Substitutions in an antibody Fv modelled against a DUF1878 family protein

The starting design was an antibody Fv that sat against a mostly helical surface of a DUF1878 family protein from Sporosarcina. All structures and binding outcomes here were computed, not measured. Numbering is sequential along each chain and follows no antibody scheme.

Target: MNSNELFKMINQCVDELDFITARKYMEDNIELVKTHKHRLQRNAQDLFEFVLNSDGRRLTQSEIKVLHAINDYAVHFNIRSFKLMVKEHAGLVSREDTLTYLNQDARALLESMHIVSPIEE

Starting design: VH: QVQLVQSGAEVKKPGSSVKVSCKASGGTFSNYAINWVRQAPGQGLEWMGGIYPRNGNTNYAQKFQGRVTITADKSTSTAYMELSSLRSEDTAVYYCARRPGPSEDIPSALDVWGQGTTVTVSS VL: QSVLTQPPSASGTPGQRVTISCSGSSSIMDYLMINWYQQLPGTAPKLLIYDNNRRPSGVPDRFSGSKSGTSASLAISGLQSEDEADYYCAAYDYKNSRFVFGGGIKLTVL

Folding the sequences together gives this model.
């Protein structure tokens, strides 16, 4: 796969909320993606920052408010707003330590949409 | 702009029930939760539960589960809290307050409060 | 086993700065957006601070909020006799769908 095809595929995966596949492409090609990060669209760059940053840095106030909104939309079955919030915050949703702050409804929705993997531990 | 006006004071006997109303004016009633908070004499604030009028979704503090029922009537912009099997320790001021959603201008806080309804439980 | 803990009282003198506190476990404090309420004697509570450090319209800027680590604080500068009230920290816990209040702190202005 050439680099143009790679970046197109990554951006398409993120647009389709297939973060598992997008992360695999990023991880398998980490140095190429890092060198040409500007070729990622904004929400794909957000996901890539998660791929690069494996330390458990503290959540920002903005990130906390996103988690609050995701939990609220899930409890009230506001699926449209839920999907929009998740798409705009792919990196945050993909953090393992973030999942502990999500309620049962939000976690189930993310898993059923294949946005996150089922729990391994 | 948004105002919450509660029903008047009540005197009740042990074992009875009380139903307090909270009428909202201004804003869109279905766009925020209505929460109920009580305060016994000389005590702190105690959350009882809330309702999201758009879909009728309720949640209750564990302490009051089974004794409290919170409802809303969108046509009159009024929420109700009913507490059953009253005891003397239920003597308190009962407040309603609104909680806007997490994406609103003043999110997630109790930004507007009713004036309070005194409920006295005595024999 | 309160989620949020406050000392029962505090005092200050007119014109001074007083800081009142609210604490919780580090994990819960990271997640909560703390709000503060003032309750003057015989009145309903009034929102002073939301989102840890923001003021609604009409609240004087001598009231300020902060949150760090296991602690949140409300600072009142230029203390006035009218500031004598009960102060509560609180938050909505979206994970458990519940509103939590601290026990409240009585501020006396000497």
């Amino acid at each position: 796969m050439n680099s143009n095809e790679l970046f197109k595929m990554i951006n398409q995966c993120v647009d389709e909320l297939d973060f598992i596949t997008a992360r695999k492409y990023m991880e398998d090609n980490i140095e190429l993606v890092k060198t040409h990060k500007h070729r990622l669209q904004r929400n794909a760059q957000d996901l890539f920052e998660f791929v690069l940053n494996s330390d458990g840095r503290r959540l920002t106030q903005s990130e906390i408010k996103v988690l609050h909104a995701i939990n609220d939309y899930a409890v009230h079955f506001n699926i449209r707003s839920f999907k929009l919030m998740v798409k705009e915050h792919a990196g945050l949703v993909s953090r393992e330590d973030t999942l502990t702050y999500l309620n049962q409804d939000a976690r189930a929705l993310l898993e059923s949409m294949h946005i996150v993997s089922p729990i391994e531990e | 702009q948004v105002q919450l006006v509660q029903s008047g004071a009540e005197v009740k006997k042990p074992g009875s029930s009380v139903k307090v109303s909270c009428k909202a004016s201004g804003g869109t009633f279905s766009n925020y939760a209505i929460n109920w908070v009580r305060q016994a004499p000389g005590q702190g604030l105690e959350w009882m539960g809330g309702i999201y009028p758009r879909n009728g979704n309720t949640n209750y503090a564990q302490k009051f589960q089974g004794r409290v029922t919170i409802t809303a009537d969108k046509s009159t912009s009024t929420a109700y809290m009913e507490l059953s099997s009253l005891r003397s320790e239920d003597t308190a001021v009962y407040y309603c307050a609104r909680r806007p959603g997490p994406s609103e201008d003043i999110p997630s806080a109790l930004d507007v409060w009713g004036q309070g309804t005194t409920v006295t439980v005595s024999s | 086993q309160s989620v949020l803990t406050q000392p029962p009282s505090a005092s200050g003198t007119p014109g001074q700065r007083v800081t009142i506190s609210c604490s919780g476990s580090s994990s819960i404090m990271d997640y909560l957006m703390i709000n503060w309420y003032q309750q003057l004697p015989g009145t309903a509570p009034k929102l002073l601070i939301y989102d840890n450090n923001r003021r609604p319209s009409g609240v004087p800027d001598r009231f300020s909020g902060s949150k760090s680590g296991t602690s949140a604080s409300l600072a009142i500068s230029g203390l006035q006799s009218e500031d004598e009230a009960d102060y509560y920290c609180a938050a909505y816990d979206y994970k458990n769908s519940r509103f939590v209040f601290g026990g409240g702190i009585k501020l006396t202005v000497l």

Heavy-chain Y52 and N57 rested on target H76, while the CDR-H3 loop lay along target H68, A69, D72 and Y73. The light chain covered target Q61, I64, H68 and Y101, and formed salt bridges with target R58 and K65. This design served as the first lead.

Trial 1 combined heavy-chain N57L with light-chain N52T/K95S. N57 had touched target H76, N52 had grazed target Q61, and K95 had rested on target Y101 while hydrogen-bonding to the T100 backbone. The variant was predicted to be a much weaker binder than the current lead. It could not be placed reliably, leaving the cause unresolved.

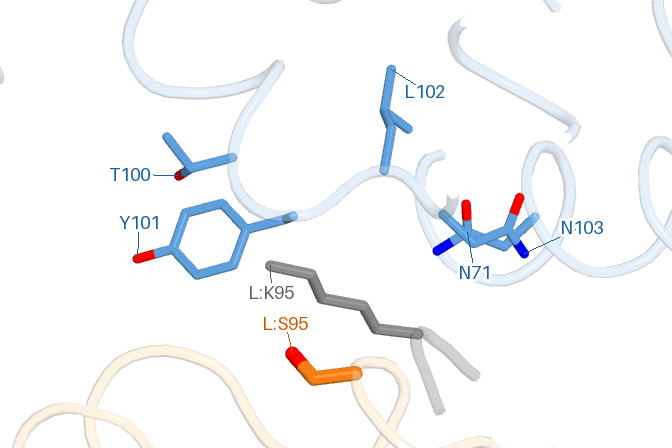
Light-chain K95S is overlaid on the lead's pose, with the old side chain gray, the new one orange and target residues, including T100 and Y101, blue. Dashes in these pictures mark polar contacts in a single prediction; the text counts only contacts that most of the models share.

Trial 2 made light-chain S27K/D30N/K95D. S27 had brushed target Y101, D30 had paired with target R58, and K95 had contacted target T100 and Y101. Computed affinity came out far lower. No dependable pose emerged, but neutral asparagine cannot keep the salt bridge, which may have contributed.

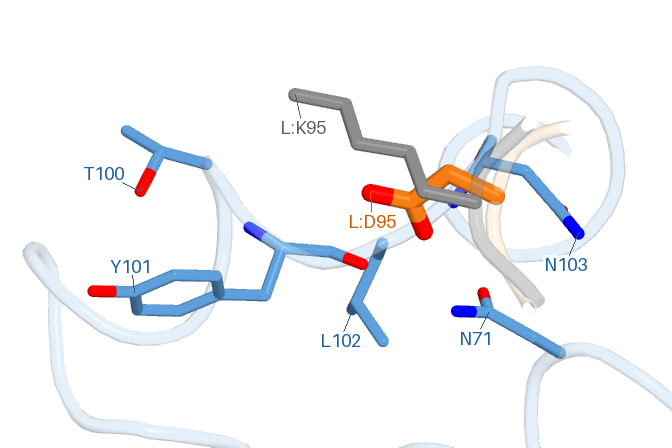
Light-chain K95D is overlaid on the lead's pose near target T100, Y101 and N103.

Trial 3 made light-chain D51E/N52G. D51 had formed a salt bridge with target K65 and a backbone hydrogen bond with target Q61, which N52 grazed. Predicted binding was indistinguishable from that of the current lead, which was retained. E51 lay against target K65 and kept the salt bridge, suggesting that either acid could serve.

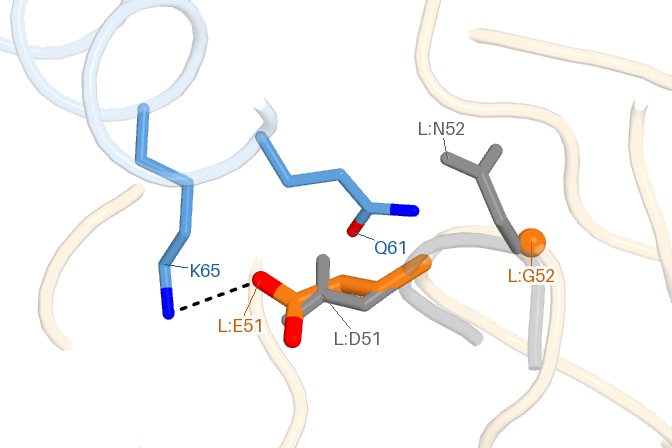
Light-chain D51E/N52G is shown with target Q61 and K65.

Trial 4 joined heavy-chain P102R to light-chain D51Y/N52D. P102 had nestled against target H68, A69 and D72, while the light-chain pair faced target K65 and Q61. The set was predicted to strongly disfavor complex formation. Its pose was uncertain; crowding by arginine and loss of the acid facing target K65 were both plausible causes.

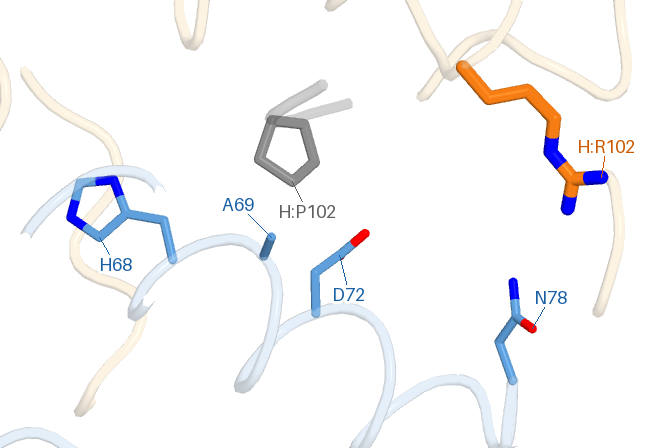
Heavy-chain P102R is overlaid on the lead's pose near target H68, A69 and D72.

Trial 5 made light-chain M33L/P56A/K95Y. M33 had touched target Q61, I64 and H68, P56 had no lasting contact, and K95 had met target T100 and Y101. In silico, this looked like a large downgrade. L33 added target K65 to its neighbours and Y95 lay along target Y101, L102 and N103, but the binder shifted position. These contacts did not explain the decline.

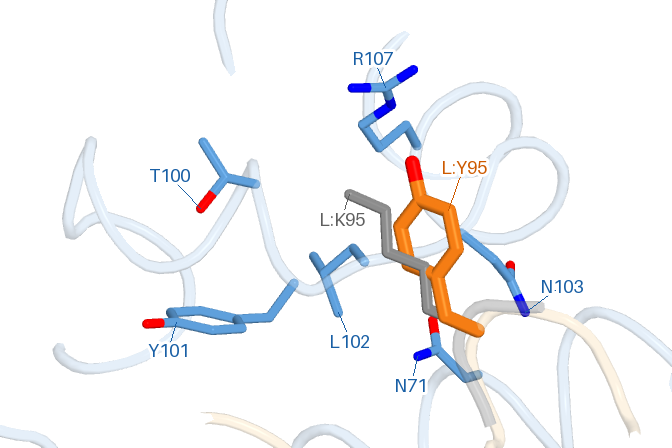
Light-chain K95Y is shown with target T100, Y101, L102 and N103.

Trial 6 paired heavy-chain N55D with light-chain D30S. N55 had skimmed target H76, and D30 had offset the charge of target R58. Binding was predicted to be far looser than the current lead's. No trustworthy complex resulted, though removal of the acid facing target R58 was again a possible cause.

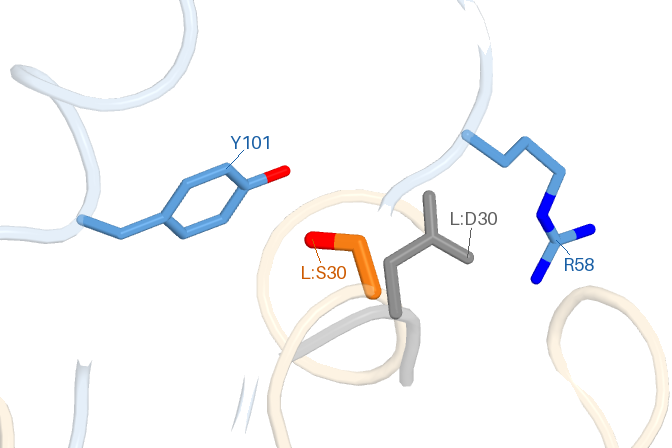
Light-chain D30S is overlaid on the lead's pose near target R58 and Y101.

Trial 7 made light-chain D30W/Y31S/Y94L. D30 had engaged target R58, Y31 target H68 and Y101, and Y94 target H68 and D72. The variant was modelled as a much weaker binder and had no well-defined placement. Losing both the salt bridge and the ring at light-chain position 31 may have removed too much support.

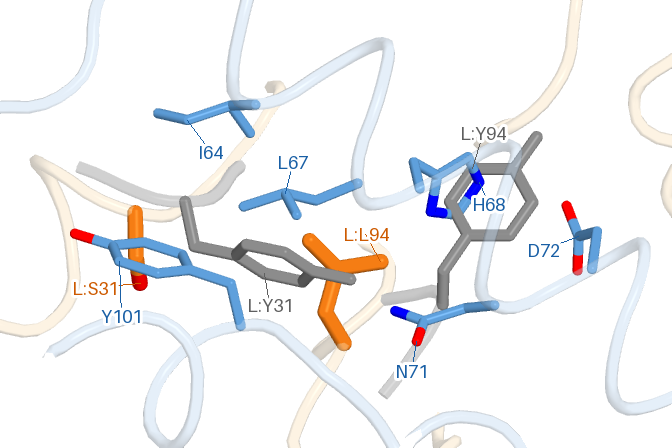
Light-chain Y31S/Y94L is shown with target H68, D72 and Y101.

Trial 8 combined heavy-chain Y52T with light-chain M33Q/K95S. Y52 had leaned on target H76, M33 on target Q61, I64 and H68, and K95 on target Y101. Predicted affinity fell sharply. The geometry was unresolved, but the replacements offered less nonpolar surface, which could have weakened packing.

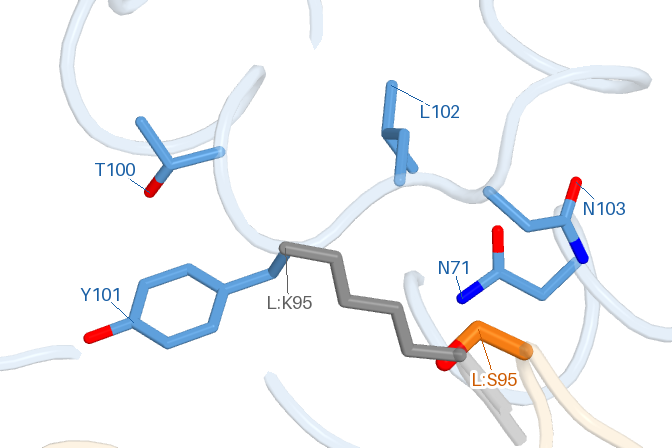
Light-chain K95S is overlaid on the lead's pose near target T100 and Y101.

Trial 9 made heavy-chain R54F/S103G. R54 had lacked a steady partner, and S103 had hydrogen-bonded to target Y73. Predicted binding was superior, and the variant became the current lead. F54 only brushed target H76, and G103 target Y73, but heavy-chain P102 now packed against that tyrosine. Light-chain D51 lost its bond to target Q61, and light-chain R54 came near the similarly charged target K65. Glycine may have let the loop settle closer, although neither substitution was tested alone.

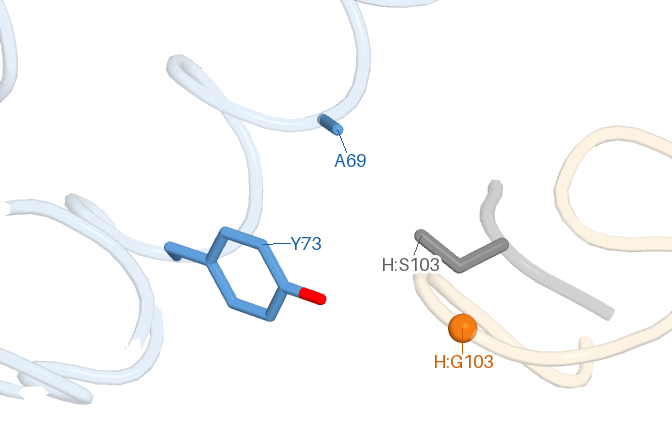
Heavy-chain S103G is shown with target A69 and Y73.

Trial 10 joined heavy-chain N55L to light-chain Y94K/K95Y. N55 had hydrogen-bonded to the target V75 backbone, Y94 had covered target H68, N71 and D72, and K95 had contacted target T100 and Y101. The set was expected to strongly disfavor complex formation. Without a credible pose, the loss could not be traced to particular contacts.

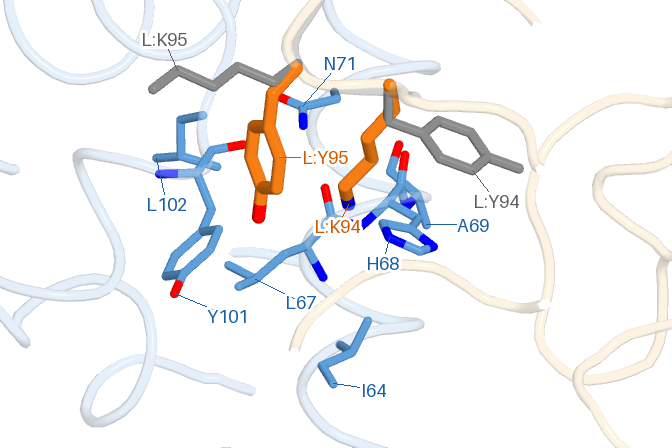
Light-chain Y94K/K95Y is overlaid on the lead's pose near target H68, N71 and Y101.

Trial 11 made light-chain S27R/Y31T. S27 had no persistent contact, whereas Y31 had packed against target H68 and Y101 and hydrogen-bonded to both and to N71. Computationally, this was a large downgrade. R27 found no partner. T31 kept the backbone bond to target H68 and still touched Y101, but lost the packing on H68 and the bonds to N71 and Y101. Threonine was probably too short to replace the ring.

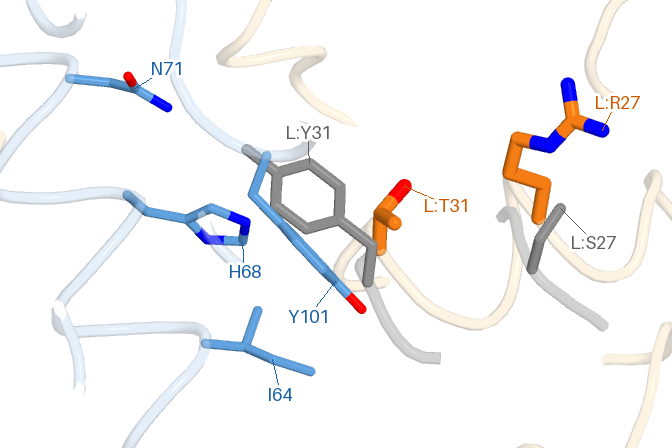
Light-chain S27R/Y31T is shown with target H68, N71 and Y101.

Trial 12 made light-chain Y31W/Y94T/K95L. Both tyrosines had contacted target H68 and N71, and K95 had met target T100 and Y101. Binding was predicted to be tighter, and the variant became the current lead. W31 packed against target I64, L67, H68 and Y101, retaining the backbone bond to H68. T94 hydrogen-bonded to target H68 and N71 and made a backbone bond with N103, while L95 rested on target Y101 and N103. Light-chain N52 also gained a bond to target Q61. The larger ring plausibly filled a hydrophobic patch while threonine satisfied its polar edge, but the gain belonged to the set.

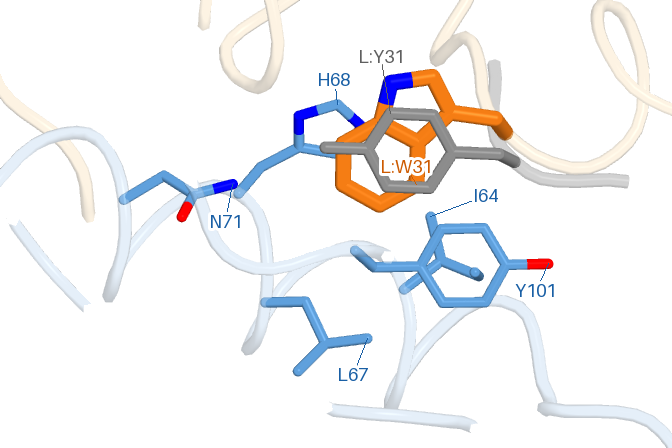
Light-chain Y31W is shown with target I64, L67, H68 and Y101.

Trial 13 combined heavy-chain Y52T/S108T with light-chain S97R. Y52 had rested on target H76, while S108 and S97 had grazed target K65 and V75, respectively. The variant was predicted to be a much weaker binder, with no reliable pose. As in trial 8, threonine at heavy-chain position 52 may have been too small to cover target H76.

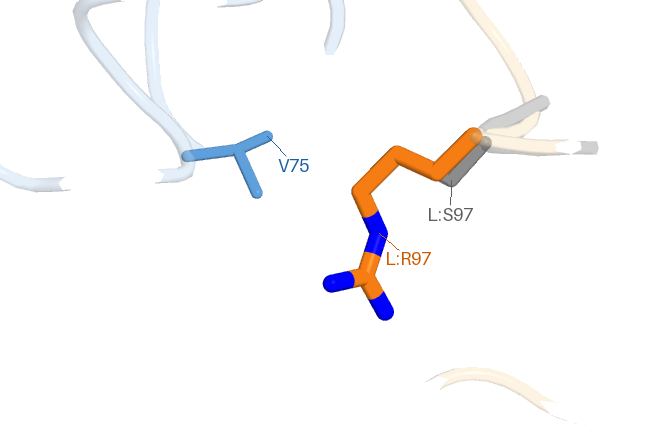
Light-chain S97R is overlaid on the lead's pose near target V75.

Trial 14 made heavy-chain A33D/Y52L/E104W. A33 had no regular contact, Y52 had touched target H76, and E104 had skimmed target K65. Computed affinity came out higher, and the variant became the current lead. D33 hydrogen-bonded to target H76, and L52 covered target V75 and H76. W104 lay across target K65, V66 and M85, with a backbone bond to K65. Heavy-chain F54 reached target F77, although heavy-chain N55 lost its bond to target V75. Broader hydrophobic burial and the new hydrogen bonds probably acted together.

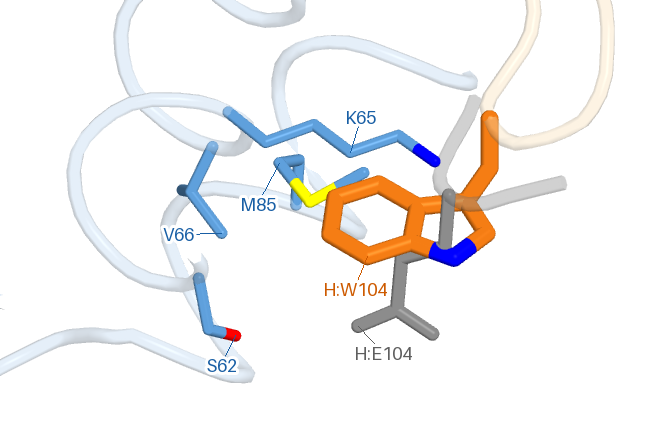
Heavy-chain E104W is shown with target K65, V66 and M85.

Trial 15 made light-chain W31Y/T94Y/L95K, restoring the starting residues there. W31 had covered target I64, L67, H68 and Y101, T94 had bonded to target H68, N71 and N103, and L95 had spanned target Y101 to N103. Against the current lead, predicted binding was far inferior. Y31 no longer packed on target I64 or L67, Y94 lacked the hydrogen bonds to target H68 and N71, and K95 regained target T100 but sat near the positive target R107. The trial 12 set thus appeared to remain important.

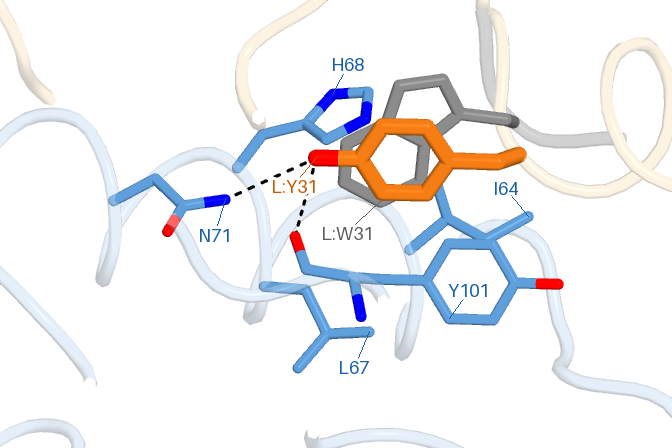
Light-chain W31Y is shown with target I64, L67, H68 and Y101.

The best design overall came from trial 14 and carried heavy-chain A33D/Y52L/R54F/S103G/E104W and light-chain Y31W/Y94T/K95L. Its interface was modelled with confidence, and its predicted binding far exceeded that of the starting design.

Final design: VH: QVQLVQSGAEVKKPGSSVKVSCKASGGTFSNYDINWVRQAPGQGLEWMGGILPFNGNTNYAQKFQGRVTITADKSTSTAYMELSSLRSEDTAVYYCARRPGPGWDIPSALDVWGQGTTVTVSS VL: QSVLTQPPSASGTPGQRVTISCSGSSSIMDWLMINWYQQLPGTAPKLLIYDNNRRPSGVPDRFSGSKSGTSASLAISGLQSEDEADYYCAAYDTLNSRFVFGGGIKLTVL

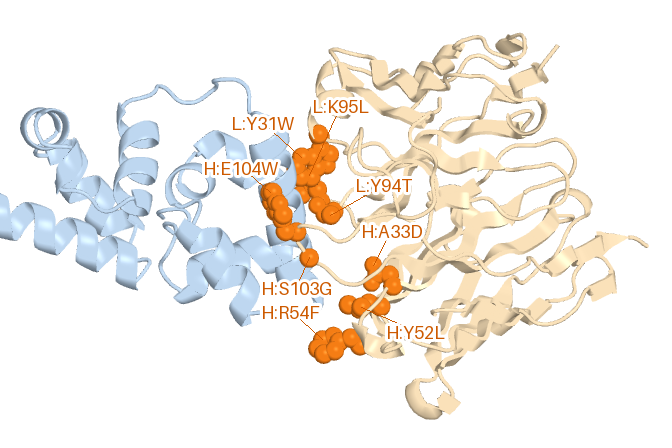
The whole final complex is shown with the target pale blue, the binder pale orange and side chains that differ from the start as orange spheres.

Overall, the predictions favored large nonpolar side chains flanked by matched polar groups, although every substitution was tested alongside others. In the light chain, this meant tryptophan at 31 against target I64, L67, H68 and Y101, threonine at 94 bonding to target H68 and N71, leucine at 95 along target Y101 to N103, and acids at 30 and 51 facing target R58 and K65. In the heavy chain, it meant tryptophan at 104 over target V66 and M85, proline and glycine at 102 and 103 beside target Y73, and R99 pairing with target D72. Around target V75 to F77, the favored heavy-chain residues were aspartate at 33 and sizeable hydrophobic side chains at 52 and 54. The predictions disfavored sets that removed either light-chain acid, shrank light-chain 31 to serine or threonine, replaced light-chain M33, or put threonine at heavy-chain 52 or arginine at heavy-chain 102.